A phenylalanine on a loop of arsenate reductase offers its ring to any helix laid alongside it, and the 93-residue minibinder in this run started out with several side chains gathered around that ring.

Target sequence: MSAKVTILFLCTGNSCRSQMAEGWAKHLKSDVLNAYSAGIETHGLNPNAVAVMKEAGVDIFSHKSQLLSDFDDIDFDVVVTVCGHAHETCPYFPGNAKIVHVGFPDPPALAKELAAQGASEEEQLACYRTVRDEIKAYVATLPESLGL

Starting binder: DYERELRQILRELQRQLEYFERYFLDDDDYDNEMFMVYFELDLYLLLKEARRRGNRRLVRQAKQLERRFRRFLRRRRRRRARRRRRRRRRRRR

Modelled complex:
Amino acid sequence: MSAKVTILFLCTGNSCRSQMAEGWAKHLKSDVLNAYSAGIETHGLNPNAVAVMKEAGVDIFSHKSQLLSDFDDIDFDVVVTVCGHAHETCPYFPGNAKIVHVGFPDPPALAKELAAQGASEEEQLACYRTVRDEIKAYVATLPESLGL
Amino acid sequence: DYERELRQILRELQRQLEYFERYFLDDDDYDNEMFMVYFELDLYLLLKEARRRGNRRLVRQAKQLERRFRRFLRRRRRRRARRRRRRRRRRRR
Repeated sequence: MSAKVTILFLCTGNSCRSQMAEGWAKHLKSDVLNAYSAGIETHGLNPNAVAVMKEAGVDIFSHKSQLLSDFDDIDFDVVVTVCGHAHETCPYFPGNAKIVHVGFPDPPALAKELAAQGASEEEQLACYRTVRDEIKAYVATLPESLGL
Repeated sequence: DYERELRQILRELQRQLEYFERYFLDDDDYDNEMFMVYFELDLYLLLKEARRRGNRRLVRQAKQLERRFRRFLRRRRRRRARRRRRRRRRRRR
């Protein structure tokens, strides 16, 4: 194992799913991954994402919500898009970085739907936990699952 | 030639942003946000490659496109906020 894989987790707002992925990667895989996350907008950290990650023993409180364009000095080996549904949308650029799409459910959107149905705050928080654990399972497969 | 391919990518990104400006300004569909994520990723990679190759014109054009995209995102966010405020006021009446 000569060099770590430099990986970016990319989502729209960099407040929830991509932050969870960065948190898990740093917690589980710091010996083999250099993990970052970014968005196309910044909305700050989602407090529920911070809370459920802390329940799992992972502290992301000090993370920053950052734009992809903030990373001028880093060459990523892999970019993982973690939002939206898995589908055939692909980037056009023929660069050297491997681009992987692994869509996860949107916890804020799921919680909002549940709240509209009268769900308790605990029920709403449970959708964050479910996605947190799905992201953990995915990150646990890295970097081997990338086929590098 | 590779420089021509880079300019073709820039032109495609310009067309995508025109499409976003025309059709996504008032759109609330989260799935359509993936098109914008991939747009930004492509633009980011194009900018880095243009810098690596020393293509100053392409760097300027890519930066200009990024600024235009940022303005689009800000405008979209403001319009969404106005729509949410109007919906809340109607529910209270």

The structures and outcomes described here were all computed, and none has been checked at the bench. The binder's second helix ran across the target from His85, over the strand residues Leu10, Val79 and Ile99, to the acidic loop bearing Asp72 and Asp75. Its first helix helped cover the phenylalanine, Phe93. Each step was compared with the parent, the best design up to that point. Substituted residues always belong to the binder.

The first step was Tyr30Arg/Leu73Phe. Tyr30 had grazed the target's Asp106 and Ala109, while Leu73 lay against its Glu41. The pair ranked about level with the parent and was not kept. Arg30 only brushed Asp106, and Phe73 added the target's Ile40 to its contacts with no evident benefit.

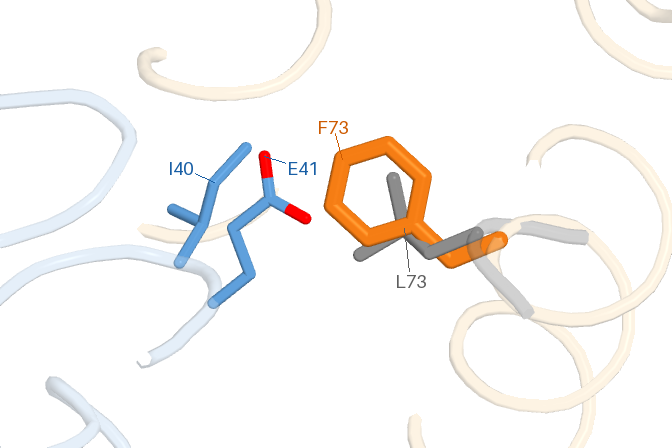
Leu73Phe beside the target's Ile40 and Glu41, with the old side chain in gray, the new one in orange and target residues in blue. In every panel, a dashed line is a polar contact in that particular model; some don't hold up in repeat predictions, and the text doesn't count them.

Next came Met36Tyr/Tyr44Ala. Met36 scarcely reached the target's Ile40, whereas Tyr44 sat among Leu68, Phe71 and Phe76 and hydrogen-bonded to the backbone of Phe71 and Ile74. The design ranked far worse, and no reliable binding pose emerged. Stripping the ring from that hydrophobic patch was the likelier cause, although Tyr36 may have contributed.

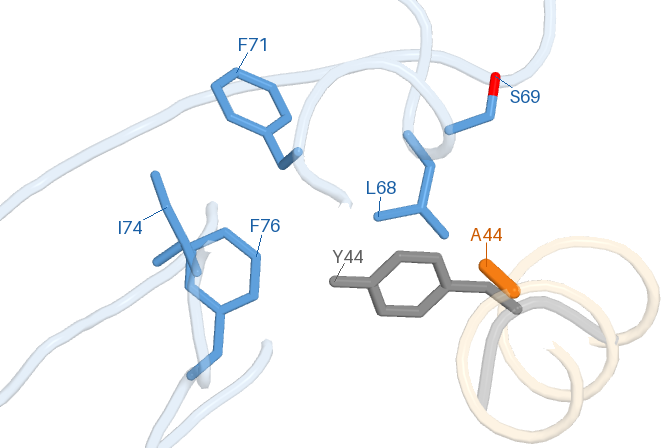
Tyr44Ala with the target's Leu68, Phe71, Ile74 and Phe76.

Tyr30Ile/Arg70Gln replaced the lightly engaged tyrosine and an arginine that hydrogen-bonded to the backbone of the target's Ile40. Predicted affinity was essentially unchanged, and the parent stayed. Gln70 made the same bond, which evidently needed no positive charge, and Ile30 skimmed Gly84 and His85.

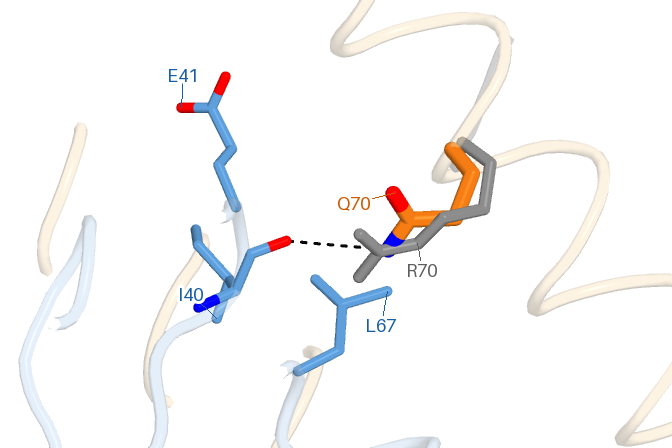
Arg70Gln near the target's Ile40, Glu41 and Leu67.

Glu5Gln/Tyr44Trp combined a first-helix position that had no steady target contact with the tyrosine in the Leu68 patch. The modelled interaction got stronger, and this became the parent. Trp44 lay against Leu68, Asp72 and Phe76, hydrogen-bonding to Asp72 and the Leu68 backbone. The binder's Tyr30 also gained a hydrogen bond to Arg17 and contact with Gly84. Since Gln5 made no steady contact, the broader indole probably accounted for the gain, though it was never tested alone.

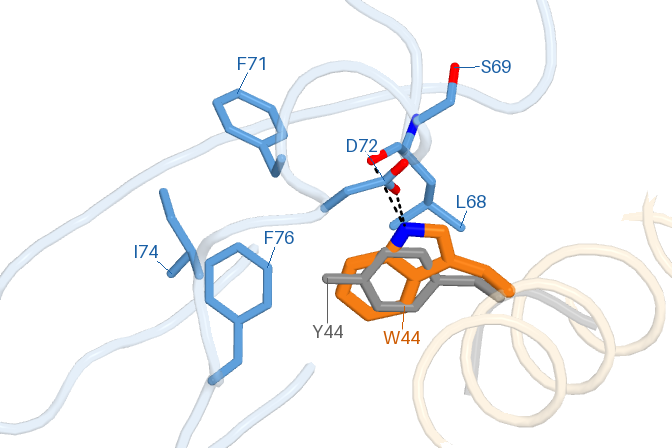
Tyr44Trp among the target's Leu68, Phe71, Asp72 and Phe76.

Leu41Glu changed a side chain nestled against the target's Leu10, Leu68, Val79 and Ile99. It ranked far worse than the new parent, leaving no dependable pose. A carboxylate there would presumably give up its water with little in that greasy pocket to compensate.

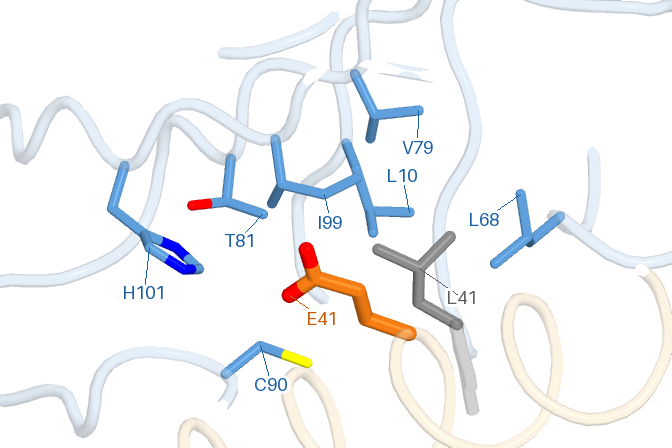
Leu41Glu with the target's Leu10, Leu68, Val79 and Ile99.

Leu41Met/Leu46Phe varied the same pocket residue along with a leucine touching Phe93. Predicted affinity decreased. Phe46 still met Phe93, but Met41 reached Leu10, Cys90 and Ile99 while letting go of Leu68 and Val79, and the binder's Tyr38 lost its hydrogen bond to Thr81. Methionine may have fitted less snugly than branched leucine, though the two substitutions cannot be separated.

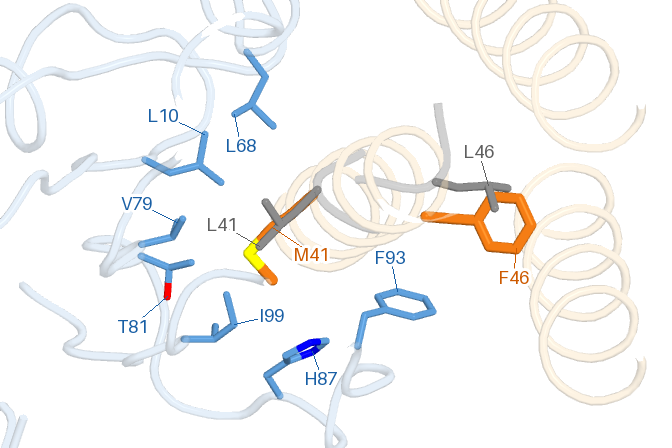
Leu41Met/Leu46Phe with the target's Leu10, Leu68, Val79, Phe93 and Ile99.

In Leu6Met/Lys48Glu, the leucine had rested on Phe93, and the lysine had formed a salt bridge with Asp75 and hydrogen bonds to the backbone of Asp72 and Ile74. The pair was predicted to diminish binding sharply. Met6 kept its contact, but Glu48 put a negative charge near Asp75, and the pose shifted. Repulsion from the acidic loop was the most plausible explanation.

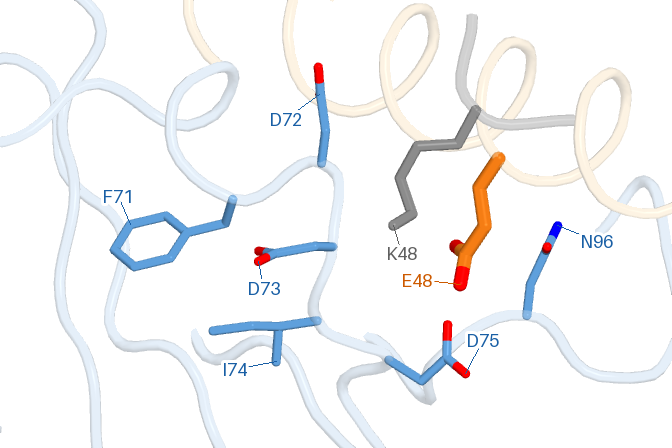
Lys48Glu facing the target's Asp72, Ile74 and Asp75.

Glu12Leu/Leu45Lys exchanged a glutamate with no lasting target contact and another of the leucines around Phe93. The modelled interaction became much weaker. Leu12 made no steady contact either, while Lys45 stayed against Phe93 and hydrogen-bonded to its backbone. That bond may not have repaid the cost of bringing a charge into a nonpolar cluster, though an effect of Leu12 cannot be excluded.

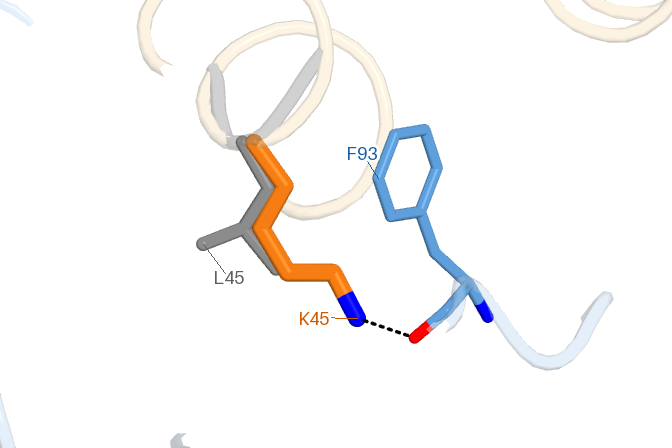
Leu45Lys beside the target's Phe93.

Glu40Lys reversed the charge of a residue leaning on the target's Ile40. It ranked worse. Lys40 preserved that contact, but the binder's Leu41 lost Leu68 and its Arg70 lost the backbone bond to Ile40. The penalty may therefore have been indirect, arising from disturbed neighbors.

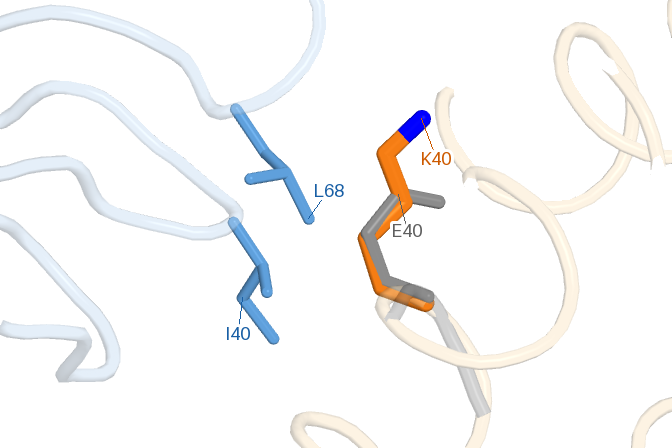
Glu40Lys near the target's Ile40 and Leu68.

Asp31Glu lengthened an acidic side chain lying against the target's His85. Predicted affinity hardly moved, so the parent was retained. Glu31 added a hydrogen bond to the histidine, perhaps worth little where water could compete for it.

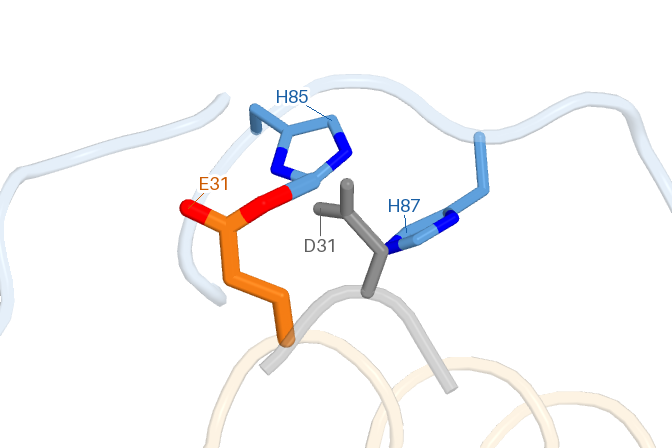
Asp31Glu with the target's His85 and His87.

Met36Gln/Tyr38Ile altered the methionine at the fringe of the target's Ile40 and the tyrosine that both touched and hydrogen-bonded to Thr81. Predicted affinity decreased steeply. Gln36 remained marginal, and Ile38 touched His101 instead of Thr81, while the binder's Tyr30 and Arg70 lost their hydrogen bonds. Removing the tyrosine's reach and hydroxyl probably mattered most, although that substitution was not isolated.

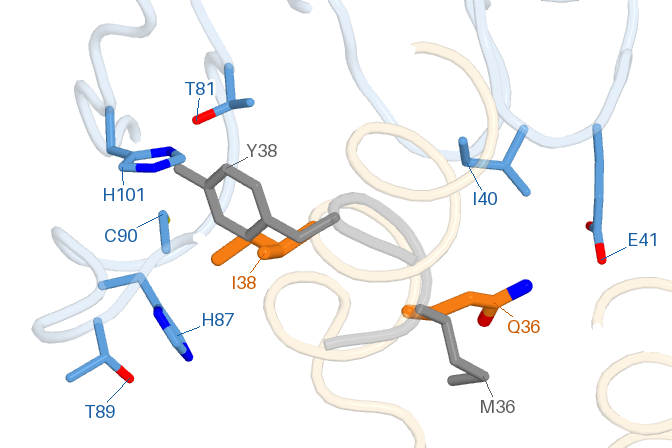
Met36Gln/Tyr38Ile with the target's Ile40, Thr81 and His101.

Leu41Val/Phe69Leu involved the pocket leucine again, together with a phenylalanine that just brushed the target's Ile40. This design ranked far below the parent. Val41 held only Ile99, Leu69 had no steady contact, and the binder's Met34 and Tyr38 came away from Thr81. Valine was likely too short for the pocket, and it is also less comfortable in a helix.

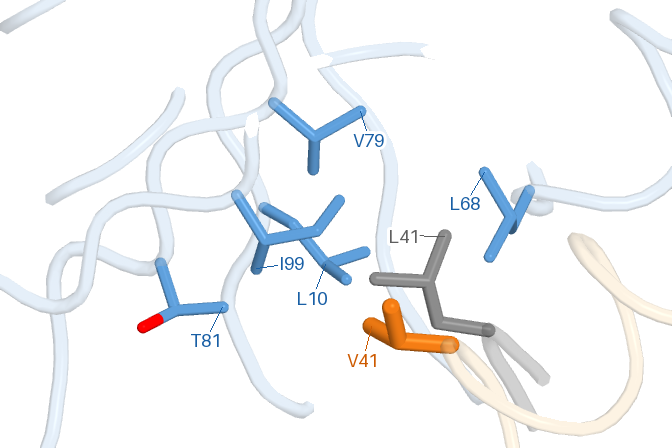
Leu41Val with the target's Leu10, Leu68, Val79 and Ile99.

Asp42Ile replaced a carboxylate that hydrogen-bonded to the backbone of Phe93. It was predicted to boost binding and was carried forward. Ile42 settled against Pro91 and Phe93, while the binder's Asp31 gained a hydrogen bond to His85 and its Met34 reached Glu88. Covering the two rings with hydrocarbon was apparently worth more than a polar bond from a partly buried charge.

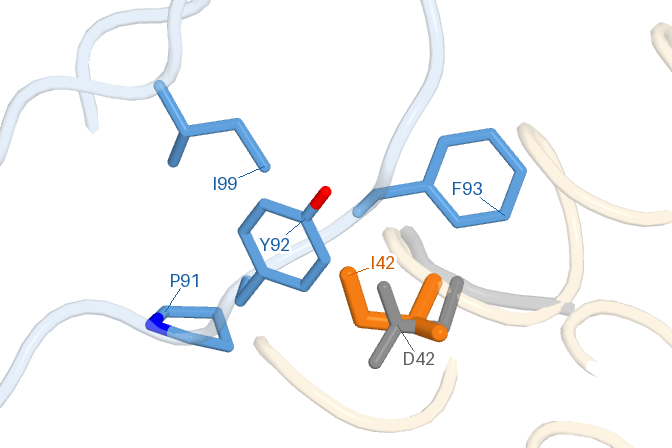
Asp42Ile beside the target's Pro91, Tyr92 and Phe93.

Arg77Tyr changed a third-helix residue that formed a salt bridge with the target's Glu41. The ranking stayed about the same, and the substitution was not adopted. Tyr77 found no steady partner, suggesting that this peripheral ion pair had contributed little.

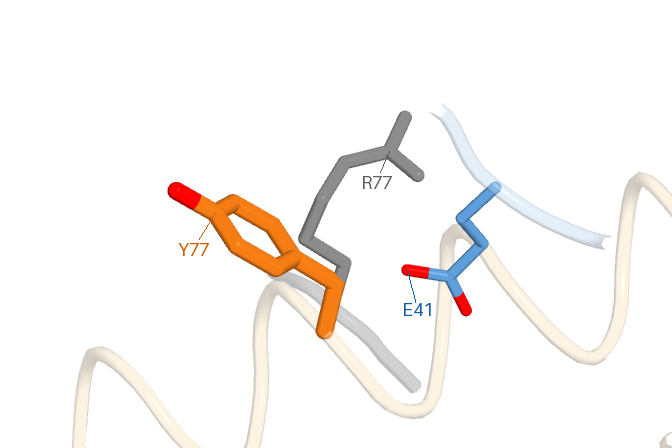
Arg77Tyr near the target's Glu41.

Glu33Ser shortened a side chain that only grazed the target's Thr12. The modelled interaction was about as strong as before, and the parent stood. Ser33 made no steady contact, and the binder's Tyr30 lost its links to Arg17 and Gly84, so those too seemed dispensable.

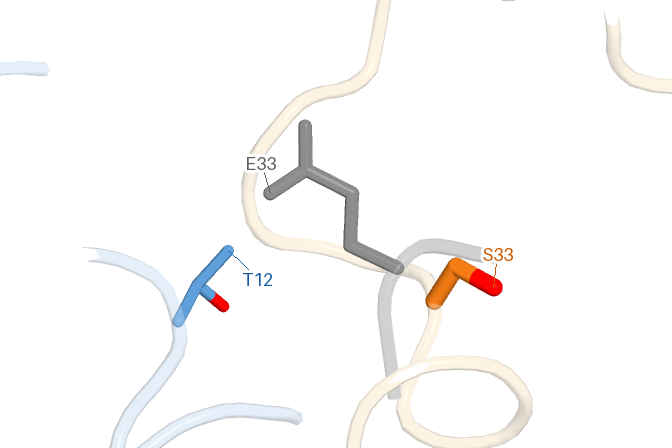
Glu33Ser near the target's Thr12.

The best design overall carried Glu5Gln/Asp42Ile/Tyr44Trp. It ranked far better than the start and had a confidently predicted interface, in which Gln5 now touched the target's Pro94.

Final binder: DYERQLRQILRELQRQLEYFERYFLDDDDYDNEMFMVYFELILWLLLKEARRRGNRRLVRQAKQLERRFRRFLRRRRRRRARRRRRRRRRRRR

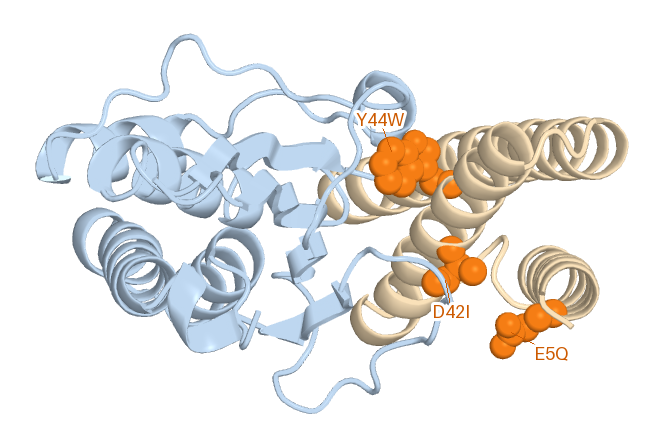
The final complex, with the target in pale blue, the binder in pale orange and the side chains that differ from the start as orange spheres.

Taken together, the predictions favored an interface carried by the binder's second helix. They preferred leucine at 41 for the target's Leu10, Leu68, Val79 and Ile99 pocket, a large aromatic at 44 (tryptophan in the best design) against Leu68 and Phe76, and nonpolar side chains at 42 and 45 around Pro91 and Phe93. They also supported keeping Tyr38 for the target's Thr81, Lys48 for its acidic loop, and glutamate over lysine at binder position 40. Positions 30, 31, 33, 70, 73 and 77 tolerated the changes tried. The things to avoid, by these predictions, were charge at 41, 42 or 45, an acid facing the target's Asp75, and smaller side chains at 38, 41 or 44, bearing in mind that several of these lessons came from paired substitutions.